# Reading mutations in a nanobody against a B30.2/SPRY domain

Target, a B30.2/SPRY domain-containing protein from cartilaginous fish (Chondrichthyes), possibly a single domain of it: MCTLSRSYLVPVSLTLDPNTAHHSLVLSEDLTSVSINTKKTLLLLNNPERFDQHPCVLCSEGFTWGKHYWEVEVGNKTDWDVGVTRESANRKGKLKLQPQKGYWAVGLTNGDTYNARQYSVIRTPSVKPTTIGVYLDYEGGLVSFYNADDMSVLYMHSGTFTEKLIPFMCTGSYSDRNAAPLKLRHLKL

Starting binder, a nanobody (VHH): QVQLQESGGGLVQAGGSLRLSCAASGSILGILYMGWYRQAPGKLRELVAAINSRGKTNYADSVKGRFTISRDNAKNTVYLQMNSLKAEDTAVYYCNARALTEVGLAEYWGQGTQVTVSS

Predicted structure:
């Protein structure tokens, strides 16, 4: 194996951090999958790290340098968000998942409306994605989103990163058509 | 730098078969997507077949049932088995890859290999 460097990219094996998960979320035992529970039965502390209104969760891993790539299986869900957030970003109350608030994301609303949360970006993909690729170039200030089925570009965020960036995902609200989980996927090659 | 090397093109009679190969070389951390496009004279370049890192394949309608894409991960190589070739399959076939390297995620193209189908 060749020598590693600061900009050396390795597909990352990510896990979800239960301490950050909204109380309605149910995580799999291996911490790679998250779904929303209609009963909202988990009694959890409202610690500073936890999302308390939006059904979001962070990964345990975060990045302060380099280039990183991971995938999130969204399946046939009608609502979801995926992206990165800075460590200091607000997680309480009503959230705006926008770069000005420390969130760089793409999402789906009502099964048909793709957006970047910063502006109304509505370019509908010609092939409906079932897996989203996320590429972070920390030094380059880029977070790029791909339809991982064909590697077509969905959206590219630009920014200046000065804090740890942490991958995150939001399941969207429960419905019969939105009950499926979001799943973290390892790159196999 | 990633280099894509195509091979296997040539002249074949209608109804025949060819197998194209595309080997990726260089300092590659991972190949996310790899496949074949073709361009006939006077026509736009079009997707023929592709395979992603998870093994999901995508074929143009015009080649479904006749062409099969596969990969050998140990060699960073994809193959296109082309059966039941027709005159309209005549084109230059280009290998395409989306790959992760130390400089980031980028798209790469081969130089192309000619496939000619005669009656």
């Amino acid at each position: 194996m060749c020598t590693l460097s600061r900009s050396y990219l390795v597909p990352v094996s990510l896990t979800l951090d239960p301490n950050t998960a909204h109380h309605s979320l149910v995580l799999s035992e291996d911490l790679t999958s998250v779904s929303i529970n209609t009963k909202k039965t988990l009694l959890l502390l409202n610690n500073p790290e936890r999302f308390d209104q939006h059904p979001c969760v962070l990964c345990s891993e975060g990045f302060t340098w380099g280039k990183h790539y991971w995938e999130v299986e969204v399946g046939n869900k009608t609502d979801w968000d995926v992206g990165v957030t800075r460590e200091s970003a607000n997680r309480k109350g009503k959230l705006k998942l926008q770069p000005q608030k420390g969130y760089w994301a793409v999402g789906l609303t009502n099964g048909d409306t793709y957006n970047a949360r910063q502006y109304s970006v509505i370019r509908t993909p010609s092939v409906k994605p079932t897996t989203i690729g996320v590429y972070l170039d920390y030094e380059g200030g880029l977070v790029s989103f791909y339809n991982a089925d064909d590697m077509s570009v969905l959206y590219m965020h630009s920014g200046t990163f000065t804090e740890k960036l942490i991958p995150f995902m939001c399941t969207g609200s429960y419905s019969d058509r939105n009950a499926a989980p979001l799943k973290l996927r390892h790159l196999k090659l | 730098q990633v280099q894509l090397q195509e091979s296997g093109g040539g002249l074949v009679q209608a109804g025949g078969s060819l197998r194209l190969s595309c080997a990726a070389s260089g300092s590659i951390l991972g190949i996310l997507y790899m496949g074949w496009y073709r361009q006939a004279p006077g026509k736009l370049r079009e997707l023929v077949a592709a395979i992603n890192s998870r093994g999901k394949t995508n074929y143009a309608d015009s080649v479904k049932g006749r062409f099969t894409i596969s990969r050998d991960n140990a060699k960073n190589t994809v193959y296109l088995q082309m059966n039941s070739l027709k005159a309209e399959d005549t084109a230059v076939y280009y290998c395409n890859a989306r790959a992760l390297t130390e400089v980031g995620l980028a798209e790469y193209w081969g130089q192309g290999t000619q496939v000619t189908v005669s009656s």

Numbering is sequential along each chain, with no antibody scheme. All structures and binding outcomes here were computed, not measured.

The target site combined a largely hydrophobic surface (Leu9, Tyr69, Tyr135, Tyr146, Met151, Leu187) with an acidic loop (Ala148, Asp149, Asp150) and charged neighbors (Lys67, Glu71, Arg185). The binder's CDR1 and CDR3 covered the hydrophobic surface, while CDR2 met the loop.

## 1. Y33N+E102V

Predicted affinity for Y33N+E102V was essentially unaltered, and the starting design was kept. Binder Asn33 rested against target Asp150 and Met151 as tyrosine had, suggesting that a ring was unnecessary there. Binder position 102 stayed peripheral, grazing target Arg6 instead of Lys67.

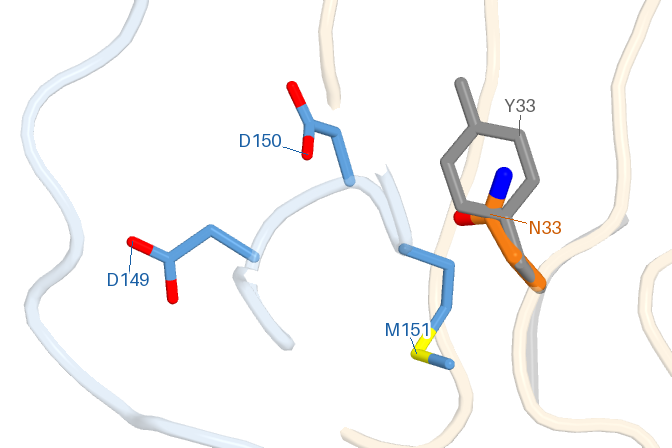
Y33N beside target Asp149, Asp150 and Met151, with the old side chain gray, the new one orange and target residues blue. Only one of the repeated predictions is pictured each time, with dashes for its possible hydrogen bonds; the description keeps to bonds found in a majority of the models.

## 2. G30I+E102L

If tested, G30I+E102L should come out about level with the starting design. Binder Ile30 added hydrophobic contact with target Leu187, while Leu102 only brushed target Ser7. Binder Asn52 lost its hydrogen bond to target Ala148, so gains and losses may have cancelled.

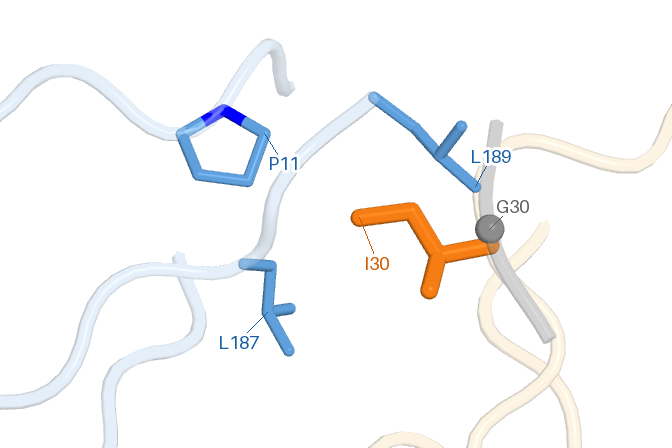
G30I with target Pro11, Leu187 and Leu189.

## 3. Y33L+R54Y+R98Y

With Y33L+R54Y+R98Y, the binder was predicted to hold the target more firmly, and this became the best design so far. Binder Arg54 had formed a salt bridge with target Glu71 but sat beside the positive Arg185. Tyr54 packed against target Arg185 and Thr131 and hydrogen-bonded to Thr131 and Asp149, plausibly relieving repulsion while adding polar contacts.

Binder Leu33 still lay against target Asp150 and Met151. Tyr98 kept contact with target Met151 but lost arginine's hydrogen bond to its backbone. The credit could not be divided among the mutations.

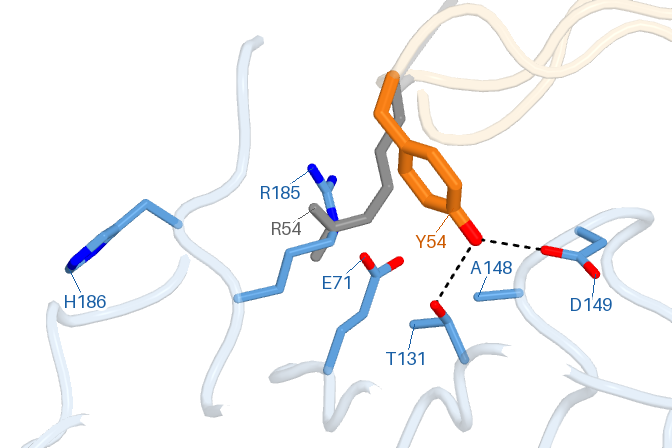
R54Y among target Glu71, Thr131, Asp149 and Arg185.

## 4. K56V+T101I+G104Q

Predicted affinity for K56V+T101I+G104Q was severely compromised, and no reliable complex emerged. Valine could not replace binder Lys56's salt bridge with target Asp149. Binder Thr101 and Gly104 had only skimmed the target, though replacing glycine can also restrict a loop's shape.

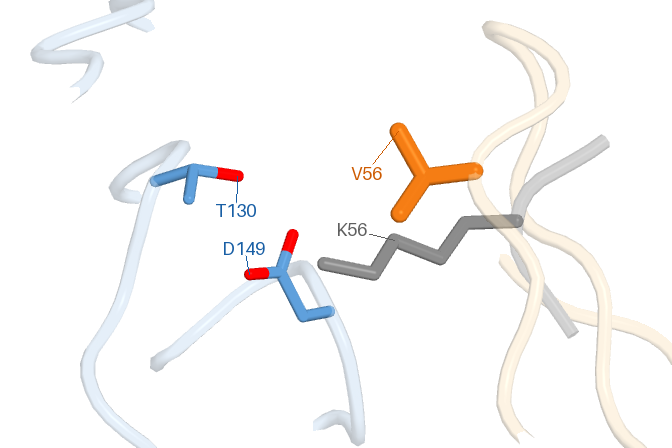
K56V beside target Thr130 and Asp149.

## 5. L29V+G30R+N52Y

If tested, L29V+G30R+N52Y should fall far behind the best design so far. Its placement was uncertain. Binder Leu29 had touched target Leu9, Gly30 had grazed target Leu189, and Asn52 had hydrogen-bonded to the backbone of target Ala148. A bulky tyrosine may not have fitted that last position, although the other mutations could also have hurt.

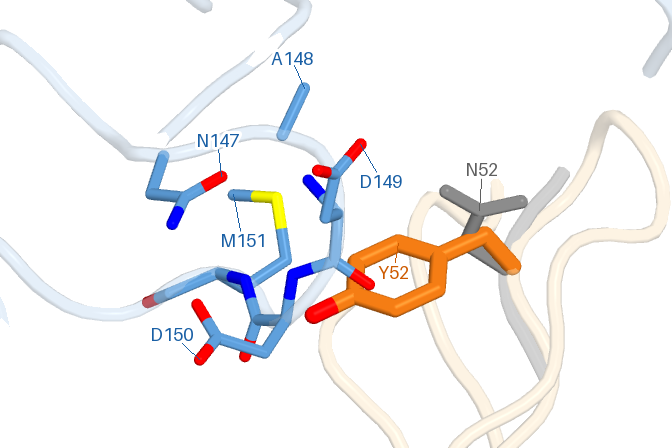
N52Y laid onto the earlier design's pose, beside target Ala148, Asp149 and Asp150.

## 6. L100E

With L100E, the binder was expected to hold the target far less firmly, and it found no convincing position. Binder Leu100 had leaned on the ring of target Tyr69. This single mutation suggested that the spot needed a nonpolar side chain, since burying a carboxylate is costly.

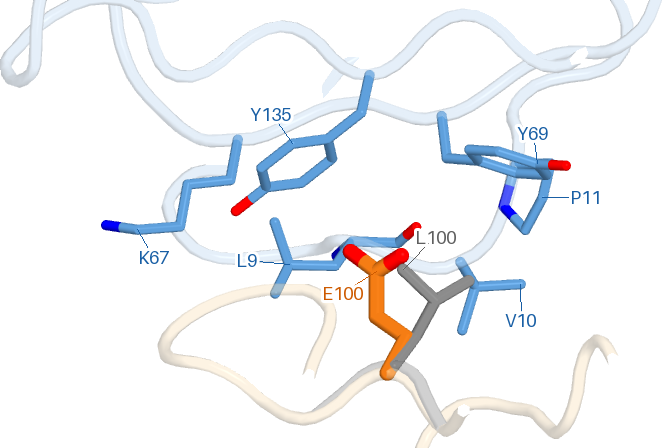
L100E laid onto the earlier design's pose, near target Leu9, Lys67, Tyr69 and Tyr135.

## 7. G104D+L105E

Predicted affinity for G104D+L105E dropped sharply, with no dependable binding arrangement. Binder Leu105 had nestled against target Tyr135 and Tyr146, with Gly104 at the edge of the same patch. Two acids probably suited this aromatic surface poorly, despite target Lys67 nearby.

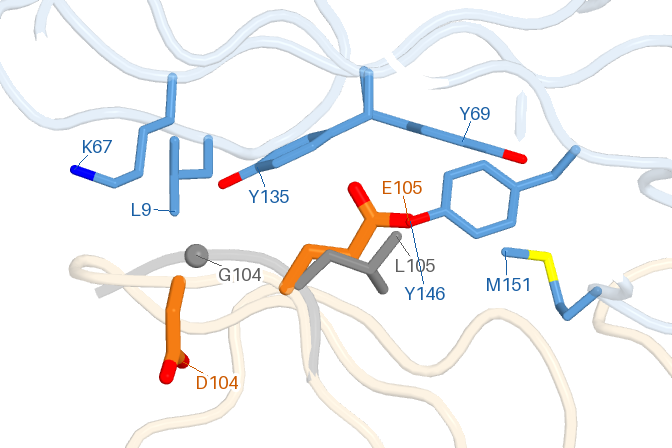
G104D+L105E laid onto the earlier design's pose, near target Lys67, Tyr135 and Tyr146.

## 8. L105G

If tested, L105G should trail the best design so far by a wide margin. Where binder Leu105 had packed against target Tyr135 and Tyr146, glycine scarcely reached Tyr135. No charge was introduced, so the lost hydrophobic contact was the likely cause.

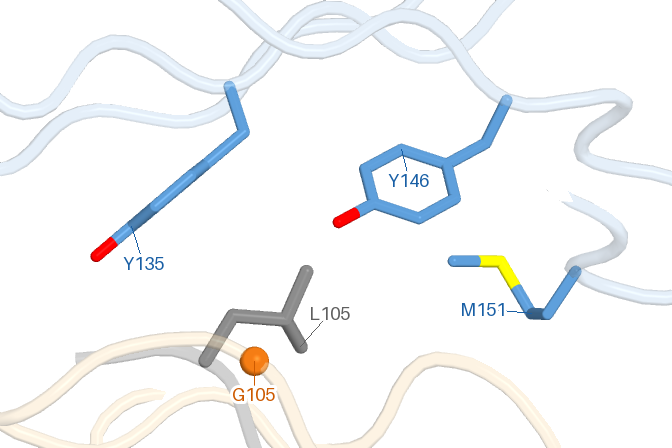
L105G with target Tyr135, Tyr146 and Met151.

## 9. Y54M+L105Y

With Y54M+L105Y, the modelled hold was much weaker and the binder's position unresolved. Methionine lacked the hydroxyl that let binder Tyr54 hydrogen-bond to target Thr131 and Asp149. Tyrosine at binder position 105 may also have been too large for leucine's place against target Tyr135 and Tyr146.

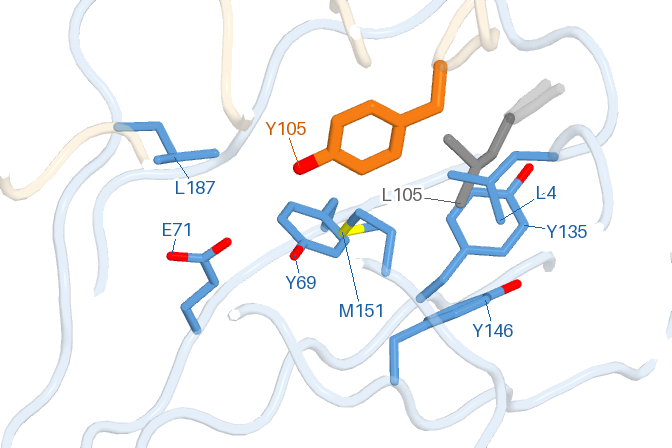
L105Y among target Tyr69, Tyr135, Tyr146 and Met151.

## 10. I31L+T101E+G104D

Predicted affinity for I31L+T101E+G104D was badly compromised. Binder Leu31 lost isoleucine's faint contact with target Leu189, Glu101 still grazed target Leu9, and Asp104 skimmed target Lys67 and Tyr135. Binder Asn52 lost its bond to target Ala148, but new hydrogen bonds formed elsewhere, so the contacts did not explain so large a drop.

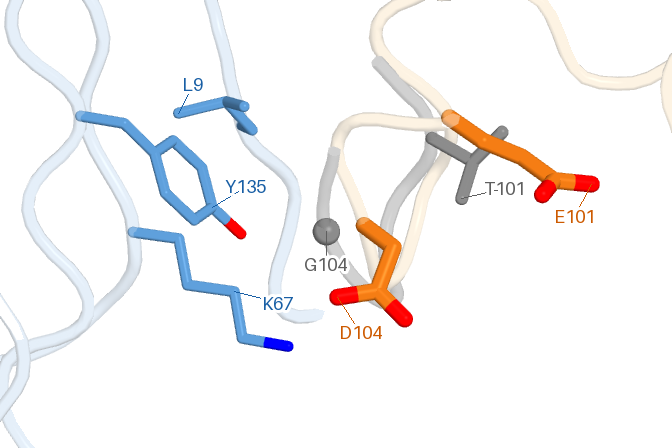
T101E+G104D near target Leu9, Lys67 and Tyr135.

## 11. E102Y+V103R

If tested, E102Y+V103R should come out ahead, and it became the best design so far. Both binder positions had only brushed the target, around Ser7 and Lys67. Tyr102 now formed a backbone-to-backbone hydrogen bond with target Leu9, which suggested a better-seated CDR3 rather than a direct role for the ring. Binder Arg103 lay near the like-charged target Arg6, so its contribution was unclear.

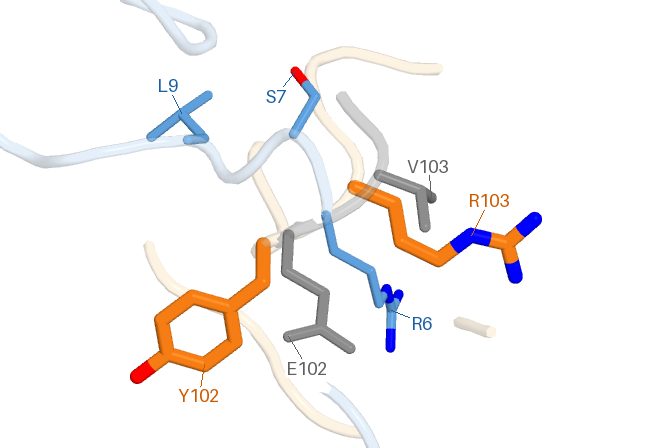
E102Y+V103R beside target Arg6, Ser7 and Leu9.

## 12. Y54R+R103V

With Y54R+R103V, which restored two starting residues, the binder was predicted to hold the target less firmly. Binder Arg54 again faced target Arg185, the tyrosine's hydrogen bonds to Thr131 and Asp149 vanished, and binder Asn52 lost its bonds to the target loop's backbone. Val103 removed the like-charge pairing with target Arg6, so position 54 seemed the likelier cause.

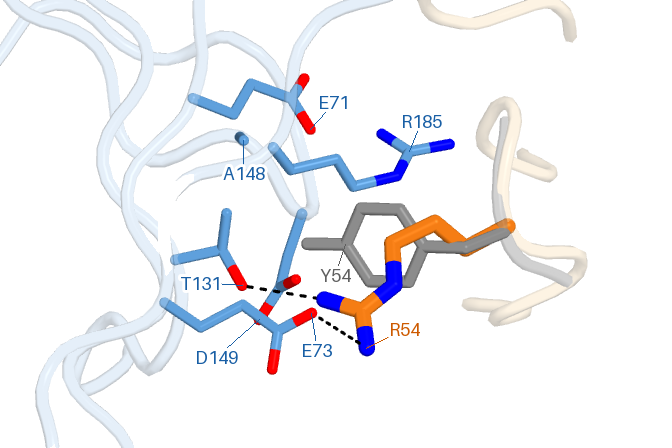
Y54R among target Glu71, Thr131, Asp149 and Arg185.

## 13. L32F+L105F

Predicted affinity for L32F+L105F fell steeply. Binder Phe32 kept target Tyr69 but traded Met151 for Leu187. Phe105 retained target Tyr135 and Tyr146, adding Met151 and a hydrogen bond from its backbone to Tyr135. However, binder Asn52, Tyr54 and Leu100 lost contacts with target Asp149, Ala148 and Tyr69, respectively. The larger rings may have displaced the rest of the interface.

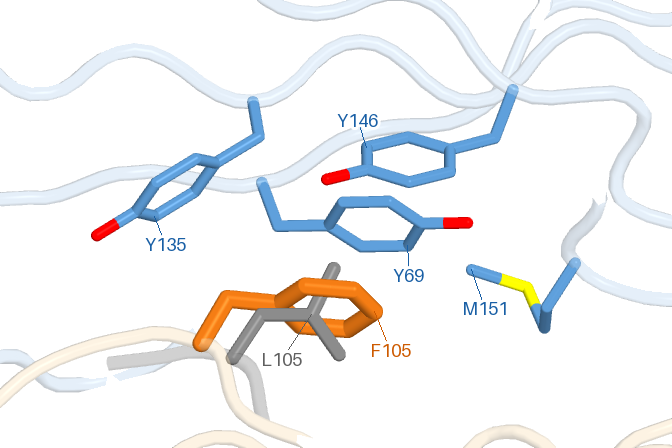
L105F among target Tyr69, Tyr135, Tyr146 and Met151.

## 14. L33F+G104T

If tested, L33F+G104T should finish far behind the best design so far. No trustworthy complex was obtained. Binder Leu33 had lain against target Asp150 and Met151, where tyrosine had also fitted. Suspicion therefore fell more on losing binder Gly104, beside target Leu9, Lys67 and Tyr135, than on the ring.

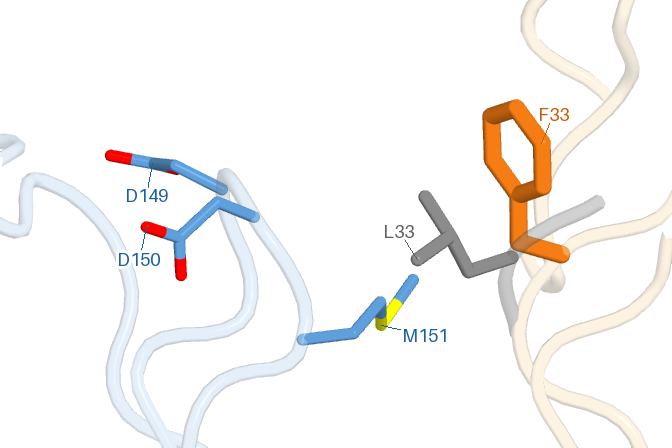
L33F beside target Asp149, Asp150 and Met151.

## 15. T57I

With T57I, the binder was expected to hold the target more firmly, making this the best design so far. Neither residue at this CDR2 position made lasting contact with the target, and binder Leu29 lost its contact with target Leu9. The contacts did not explain the gain.

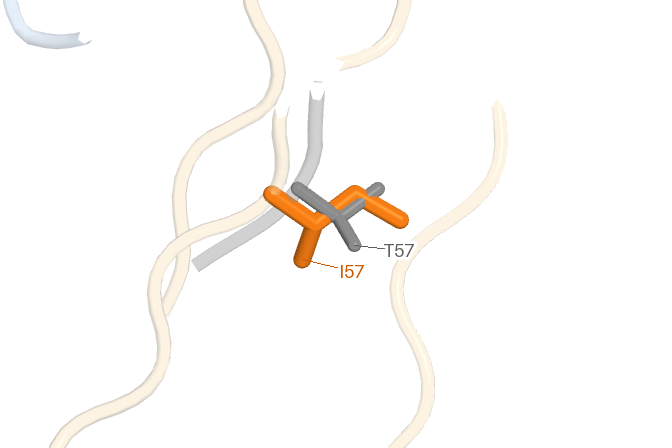
T57I, with no target residue close enough to be drawn.

## 16. L100S+G104F

Predicted affinity for L100S+G104F was severely compromised, and the binder could not be placed reliably. Serine was probably too small and polar to replace binder Leu100 against target Leu9 and Tyr69. Phenylalanine also added bulk where binder Gly104 had skimmed target Leu9, Lys67 and Tyr135.

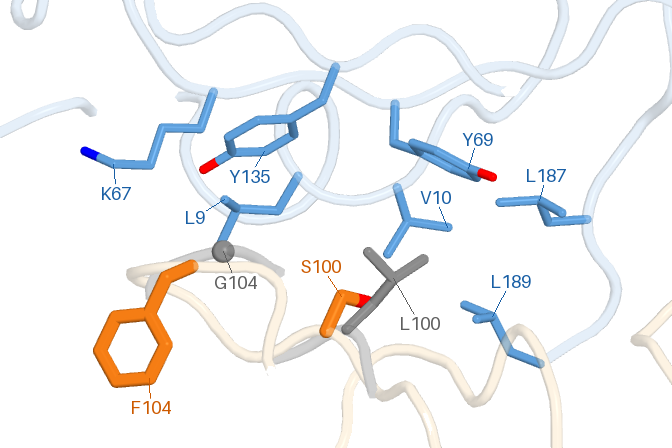
L100S+G104F near target Leu9, Lys67, Tyr69 and Tyr135.

## The best design and what the target wants

The best design overall carried Y33L+R54Y+T57I+R98Y+E102Y+V103R. It was predicted to bind far better than the start, with a confidently modelled interface.

Final sequence: QVQLQESGGGLVQAGGSLRLSCAASGSILGILLMGWYRQAPGKLRELVAAINSYGKINYADSVKGRFTISRDNAKNTVYLQMNSLKAEDTAVYYCNAYALTYRGLAEYWGQGTQVTVSS

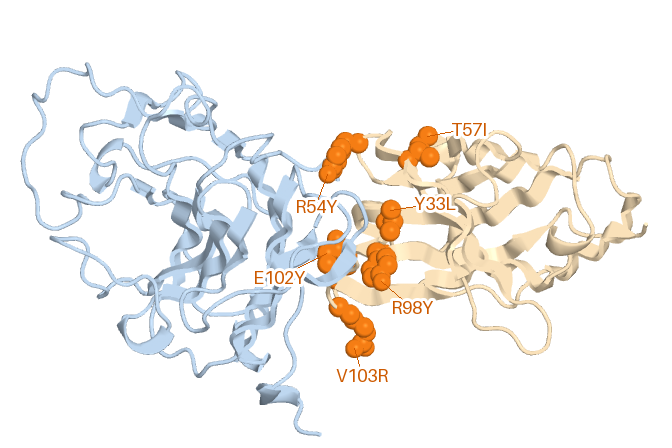
The whole final complex, with the target pale blue, the binder pale orange and side chains that differ from the start as orange spheres.

The predictions favored leucines on the target's hydrophobic surface: binder Leu100 against Leu9 and Tyr69, Leu105 against Tyr69, Tyr135 and Tyr146, and Leu32 against Tyr69, Met151 and Leu187. Single mutations supported Leu100 and Leu105 most directly. Binder Leu33 and Tyr98 covered target Met151, though position 33 appeared more tolerant.

At the target's Ala148–Asp149 loop, they favored polar partners in the binder: Asn52 for backbone hydrogen bonds, Lys56 for a salt bridge, and a neutral, hydrogen-bonding Tyr54 beside target Arg185. Binder Tyr102 accompanied a backbone link to target Leu9, while Ile57 helped for reasons unknown.

The predictions argued against acidic or very small residues at binder positions 100 and 105 and, less certainly, against rings at 32 and 105 or arginine at 54. They also favored keeping binder Gly104: although it was never changed alone, every mutant that replaced it was predicted to bind far worse.